The target is chorismate mutase from an Acidobacteriota bacterium: MMSETTQVSRMEVDRRIAEIRDRMDDLDEALVNLLNERATCARDIGCLKGKVGLAVYQPGREVEVLKNVQSRNKGPLEDGAVVRLFKEIINEAKRLEESHSSG

The starting design is an 89-residue minibinder: SEEIEEKIEDVKEFIEIVLQAMKEGVEQFPRRYARAASDGSLSESEKRELMMLIIEDHGEDFSTIMSILIELMEELDELEEELELSENQ

Co-folded model of the target and the binder:
């Protein structure tokens, strides 16, 4: 019988992968929740801005948000990847507001 | 080097995003101004105050865009100079 302390087994690898995948499932759920919380905040801010005549859509603010998230990136994602991901997050929030404020 | 070239590409991509934002801001402003000017529910004094707010809001947003664009252009220039120096070895 081979010693477990001297060999990485297929079973040990499979167990470690399953554990990591379980963690990823939890992270995905948290990400979905955070994305919807962010979208709610963006919608609420847009409503407040509309009441006082400020621009609901502010392109300069969007660029500022992208710069801020890039500056907080510690990897392993590249800066460009983080910027592209947040641009898509912002685009989807804009689509949500357009569908509710059409008129 | 490959690292410097990658950073240059990321900065160029970001500059394109900023240029598109500038275009959208310029296109948005006349529509907002016209809507405020034609709002029949406002007194003339209220219309003037709202139109002045819209002008100020646009100017602040445009200033933010220009500030970030200038910063990115400076970063690009520094990276391109760094790449040129590394290639002279």
């Amino acid at each position: 019988m081979m010693s477990e302390t001297t060999q990485v087994s297929r079973m040990e690898v499979d167990r470690r992968i399953a554990e990591i995948r379980d963690r990823m499932d939890d992270l995905d759920e948290a990400l979905v929740n955070l994305l919807n919380e962010r979208a709610t905040c963006a919608r609420d801010i847009g409503c407040l801005k509309g009441k006082v005549g400020l621009a609901v859509y502010q392109p300069g603010r969007e660029v500022e948000v992208l710069k801020n998230v890039q500056s907080r990136n510690k990897g392993p994602l590249e800066d460009g990847a983080v910027v592209r991901l947040f641009k898509e997050i912002i685009n989807e929030a804009k689509r949500l507001e357009e569908s509710h404020s059409s008129g | 080097s490959e690292e410097i070239e990658e950073k240059i590409e990321d900065v160029k991509e970001f500059i394109e995003i900023v240029l598109q934002a500038m275009k959208e801001g310029v296109e948005q402003f006349p529509r907002r101004y016209a809507r405020a000017a034609s709002d029949g529910s406002l007194s003339e004094s209220e219309k003037r105050e709202l139109m002045m707010l819209i002008i100020e809001d646009h100017g602040e947003d445009f200033s933010t865009i220009m500030s970030i664009l200038i910063e990115l252009m400076e970063e690009l220039d520094e990276l391109e100079e760094e790449l040129e120096l590394s290639e002279n070895q």

The site runs from a target loop (G53 to Q58) along a helix (P59 to Q70) to a patch bearing E78, R84 and K87. Two binder helices cover it, with nonpolar side chains in the middle and mostly polar ones at either end. All structures are computed, and each effect comes from comparing predicted complexes, without measurement. Each variant is built on the template, the best design so far, and judged against it.

The first variant combines D10L, L53K, I54A and D61S, and the model suggests that it leaves affinity far lower than before. In the template, binder D61 hydrogen-bonds to the backbone of target G60 and R61, and binder L53 rests against target G53 and L54. The variant cannot be placed reliably, so disruption of these contacts is only a plausible cause.

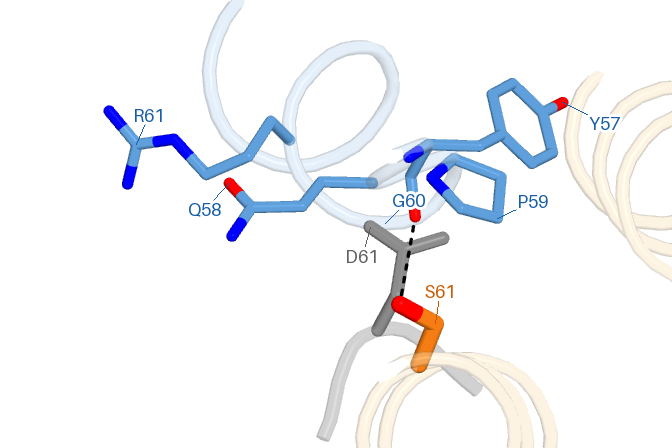
D61S beside target Y57 to R61, with the old side chain in gray, the new one in orange and target residues in blue. In every panel, a dashed line is a polar contact in that particular model; the description keeps to bonds found in a majority of the models.

With E24D and R35K, the predicted interface is better than the template's. Binder D24 keeps the hydrogen bond and packing that glutamate made with target Y57, and also meets target P59. Position 35 makes no lasting contact with either side chain. A closer fit of the shorter acid is the likelier explanation, although neither mutation is tested alone. Both pass into the template.

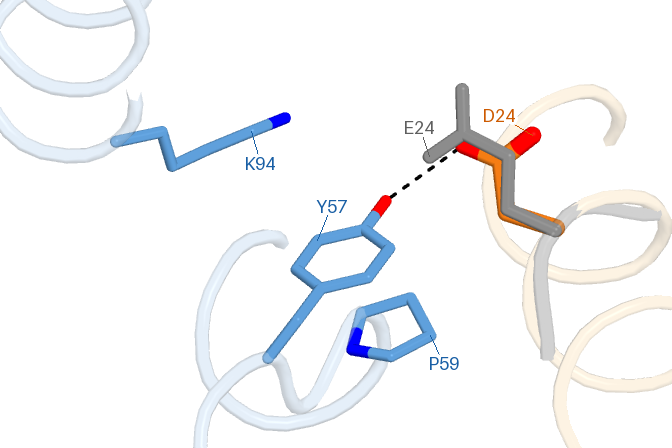
E24D with target Y57, P59 and K94.

D10S, K35R, D57G and I68M are together predicted to be strongly affinity-reducing, and no dependable binding mode emerges. Glycine removes the binder D57 side chain, which hydrogen-bonds to target Q58 and the A55 backbone, and may also loosen the second helix. The template's contacts from D10 to target G80, and from I68 to target V63 and E64, could suffer too.

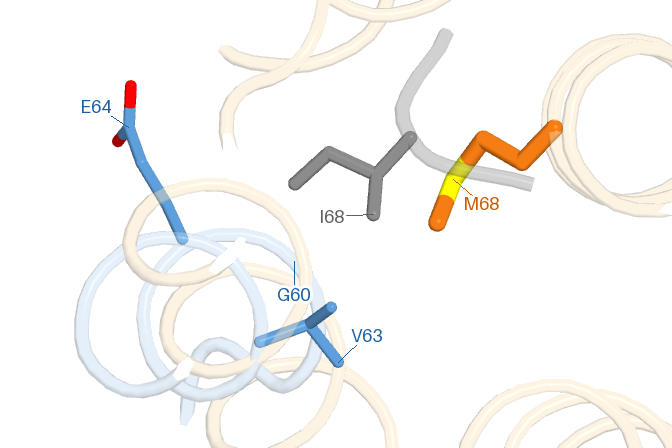
I68M, overlaid on the template's pose, with target G60, V63 and E64.

Upon K35A, S38A, T64K and I70G, the complex is expected to form far less readily. Of the four original residues, only T64 touches the target consistently, at G60 and E64. The variant's placement is too uncertain for contacts to explain the loss, though glycine within the second helix may destabilize the binder itself.

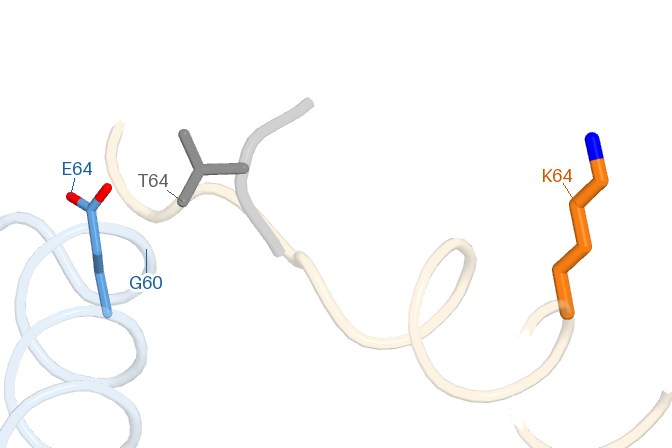
T64K, overlaid on the template's pose, with target G60 and E64.

For E13R with D24E, the prediction is greatly reduced binding. Binder E13 forms a salt bridge with target R84, whereas R13 finds no stable partner. E24 retains the hydrogen bond to target Y57 but loses the packing of D24. Since D24E merely restores a starting residue, the charge reversal beside R84 probably accounts for much of the drop.

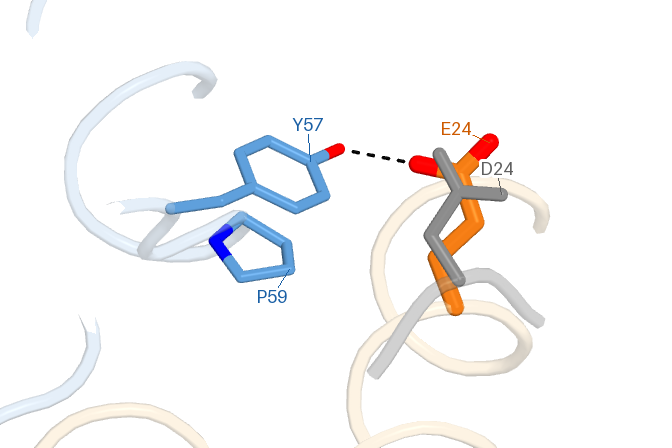
D24E with target Y57 and P59.

The variant carrying D10K and L53Y is modelled to bind far more weakly than the template. Binder K10 loses the aspartate's hydrogen bond to the target G80 backbone, and Y53 keeps contact with target L54 but not G53. Salt bridges from binder E13 and E75 to target R84 and K67 also vanish, as does the bond from binder D57 to target A55. Such scattered losses suggest that the whole binder seats less well.

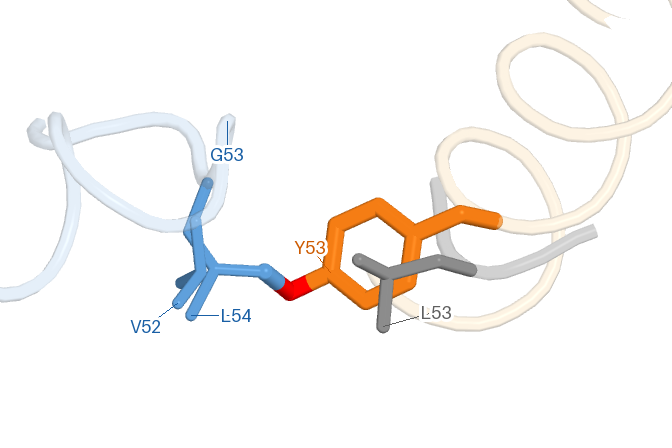
L53Y with target V52, G53 and L54.

The model suggests that D57E and I68V leave affinity about where it was, so the template stands. Binder E57 preserves both hydrogen bonds to target A55 and Q58, while V68 stays on target V63 and trades E64 for K67. A little packing is lost at binder L53 and D61. These conservative mutations appear tolerated, at least as a pair.

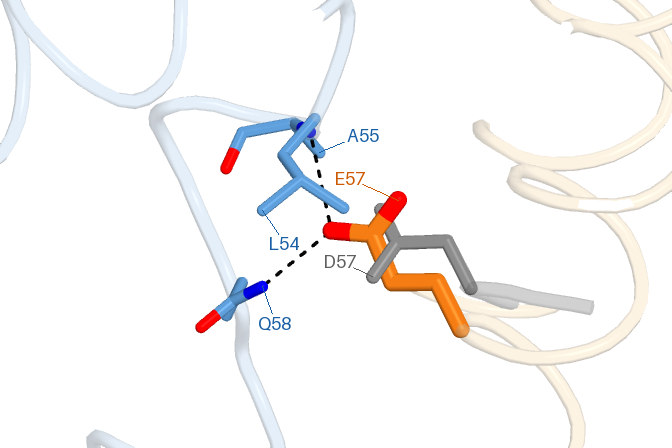
D57E with target L54, A55 and Q58.

With E6S and I68L, the computed interface is worse than the template's. Serine removes a negative charge close to target E78 and only grazes that residue. Binder L68 contacts target V63 and K67, as valine did. Relieving a repulsion would ordinarily help, so the contacts offer no clear reason for the decline.

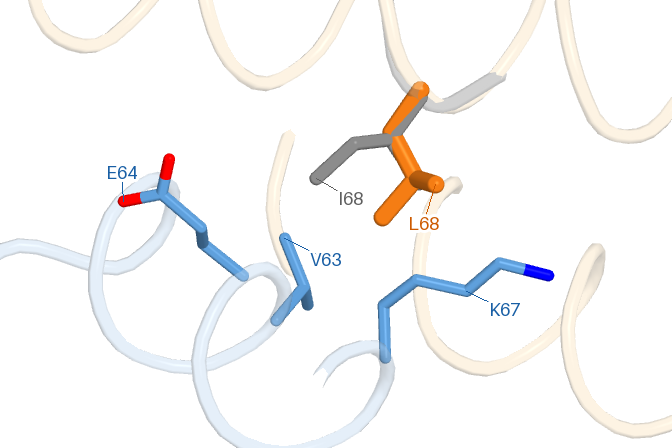
I68L with target V63, E64 and K67.

E6L and G25A are jointly predicted to be affinity-reducing. Binder L6 has no persistent contact with the target, while A25 packs against target P59, which glycine only brushed. Next door, binder D24 loses both its hydrogen bond and its packing with target Y57. The added methyl group may displace this neighbor, though its effect is not isolated.

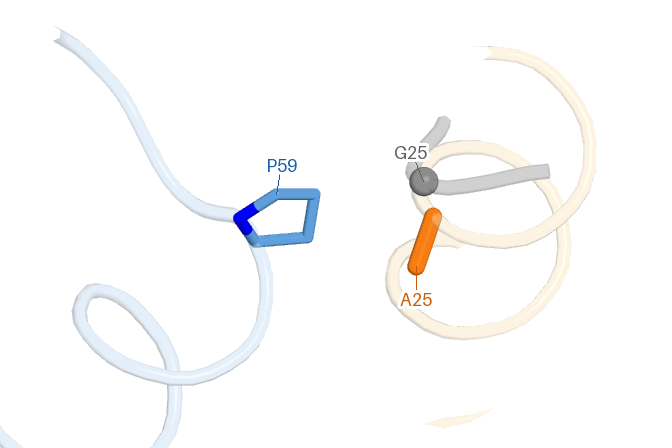
G25A with target P59.

Upon E13Q, I17Y, R32K and D61G, the modelled complex forms far less readily, and the binder shifts. Its Y17 makes more contact than isoleucine did, hydrogen-bonding to target E62 and lying against V63, L66 and K87. However, the other mutations remove the salt bridge from position 13 to target R84 and the hydrogen bonds to the target backbone at G53, G60 and R61. The new contacts, including a bridge from binder D10 to R84, apparently cannot replace these anchors.

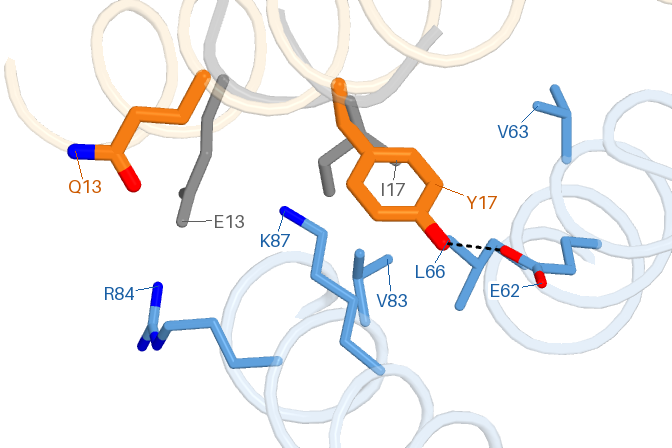
I17Y and E13Q with target E62, V63, L66, V83, R84 and K87.

For F14Y, Q28G, I65A and E71Q, the prediction is much weaker binding, with no well-defined complex. In the template, F14 nestles among target L66, K67, Q70 and V83, and Q28 bonds to the backbone of target Y57. Binder I65 covers target P59 and G60, and binder E71 pairs with target K67. An added hydroxyl, two truncations and a lost charge could each contribute.

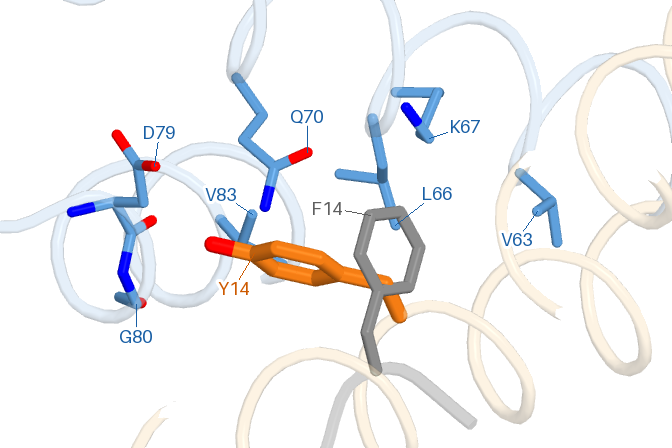
F14Y, overlaid on the template's pose, with target residues including L66, K67, Q70 and V83.

The variant carrying A21F and I65V is expected to bind far more weakly than the template. Binder A21 touches only target P59, whereas F21 also reaches E62, V63, L66, K87 and I90. Meanwhile, binder V65 loses target G60, and binder D24 loses its hydrogen bond to target Y57. The ring may act as a wedge where the surfaces already fit closely, so touching more residues need not mean a better interface.

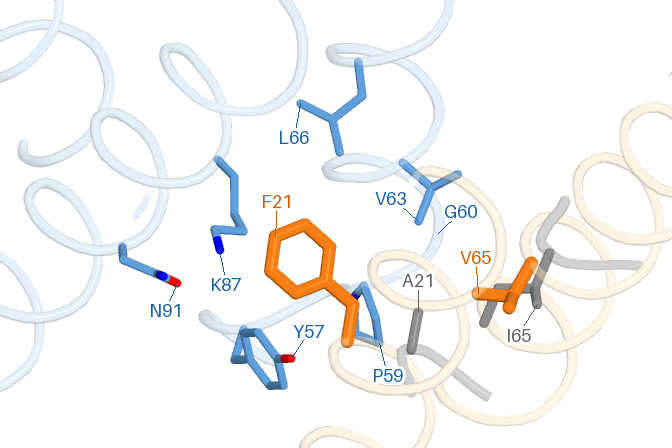
A21F and I65V with target Y57, P59, G60, V63, L66, K87 and N91.

The model suggests that L53I and D61V leave affinity far lower than before, despite new salt bridges elsewhere. Binder I53 loses target G53 and scarcely reaches L54. Binder V61 still touches target G60, but its side chain cannot hydrogen-bond to the backbone of G60 and R61. Those residues lie at the start of a helix, where exposed amide groups suit an aspartate, so losing this cap is a likely cost.

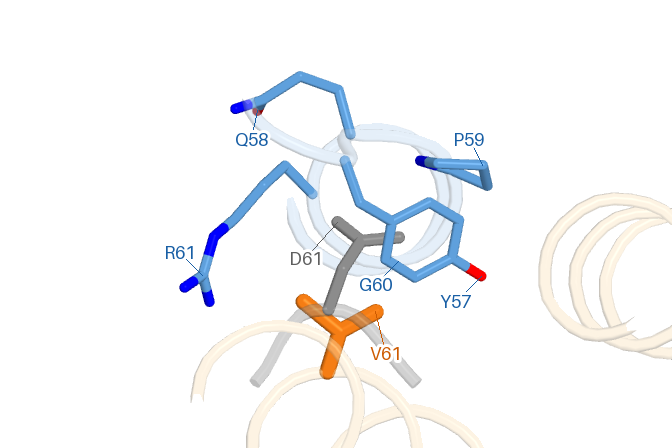
D61V with target Y57, Q58, P59, G60 and R61.

With E6M, D10Y, E13K and E71V, the predicted interface is far worse than the template's, and the binder's position is unresolved. Four acids disappear, including the partners of target R84 and K67 and of the G80 backbone. Lysine at 13 would also bring a positive charge near R84. Poorer charge matching is a reasonable inference, consistent with the variant containing E13R.

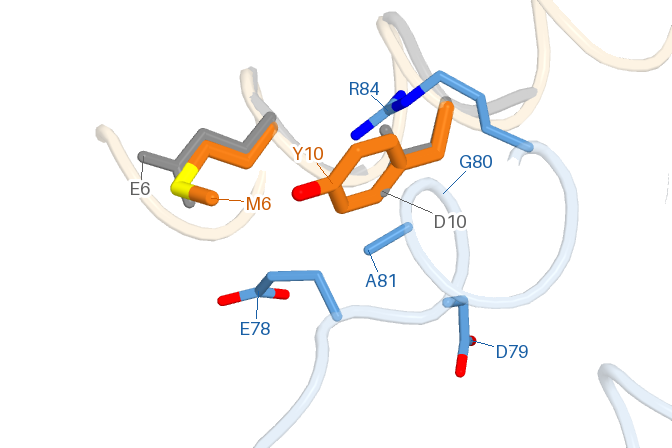
D10Y and E6M, overlaid on the template's pose, with target E78 to A81 and R84.

T64K, I68V, E74A and D77A are together predicted to be affinity-enhancing, and all four enter the template. Binder K64 keeps threonine's packing against target G60 and E64 and adds a salt bridge to E64. Binder V68 again contacts target V63 and K67, and binder D10 gains a bridge to target R84. Positions 74 and 77 have no steady partner before or after. The new charge pairs plausibly supply the gain, and the earlier loss with T64K probably arose from its companion mutations.

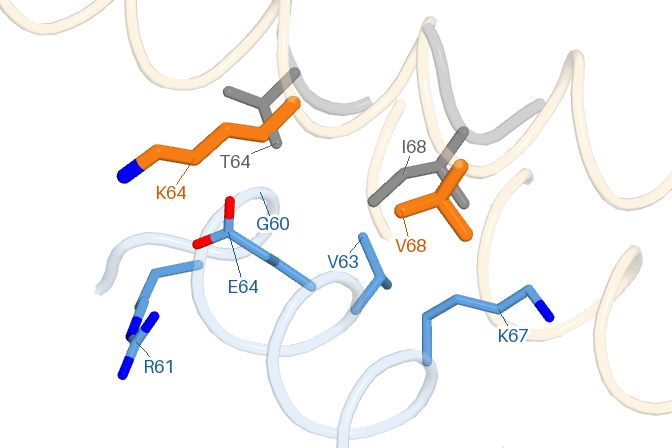
T64K and I68V with target G60, R61, V63, E64 and K67.

Upon F14T, I17Q, D61L and K64I, the complex is expected to form far less readily, and the model gives no trustworthy arrangement. Polar residues replace binder F14 and I17, which pack around target L66, V83 and K87. Nonpolar ones replace the binder's helix-capping D61 and its salt-bridging K64. The chemistry seems mismatched in both directions, though no single mutation can be blamed.

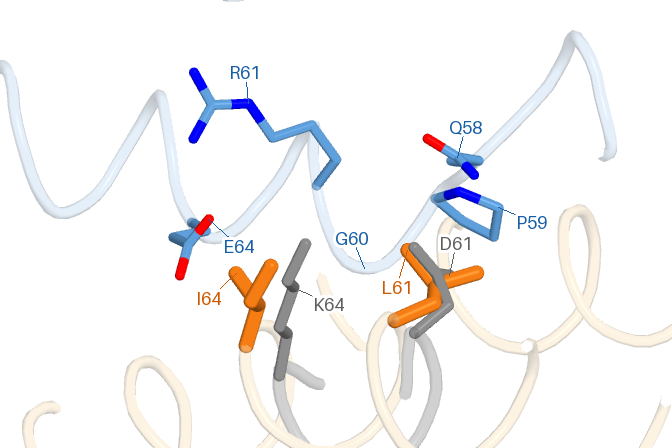
K64I and D61L, overlaid on the template's pose, with target Q58 to R61 and E64.

The best design overall carries E24D, R35K, T64K, I68V, E74A and D77A, and is predicted to bind far better than the start: SEEIEEKIEDVKEFIEIVLQAMKDGVEQFPRRYAKAASDGSLSESEKRELMMLIIEDHGEDFSKIMSVLIELMAELAELEEELELSENQ

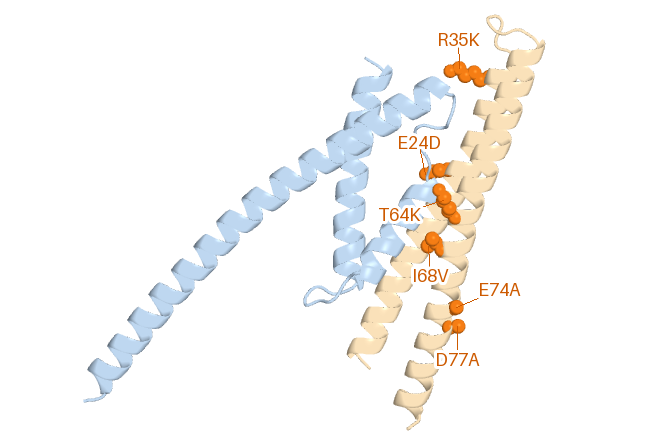
The final complex, with the target in pale blue, the binder in pale orange and side chains that differ from the start as orange spheres.

Against this target, the predictions favor a snug nonpolar center held between polar anchors. In the center, binder F14 lies against target L66, K67, Q70 and V83, with I17 nearby on target K87. Binder V18 and V68 meet target V63, while a small A21 and I65 flank target P59. Along the loop, the favored binder has L53 for packing and hydrogen-bonding side chains at 24, 28, 32 and 57, with either acid apparently acceptable at 57. Binder D61 caps the target helix, and every variant replacing it is predicted to be far worse, though always alongside other mutations.

The predictions also favor matched charges, with acids at binder 10 and 13 facing target R84 and lysine at binder 64 facing target E64. They disfavor variants with positive charge at 10 or 13, extra bulk at 21 or 25, new glycines within the helices, or nonpolar replacements for the polar anchors. Because every variant changes several residues, these preferences remain inferences about individual positions.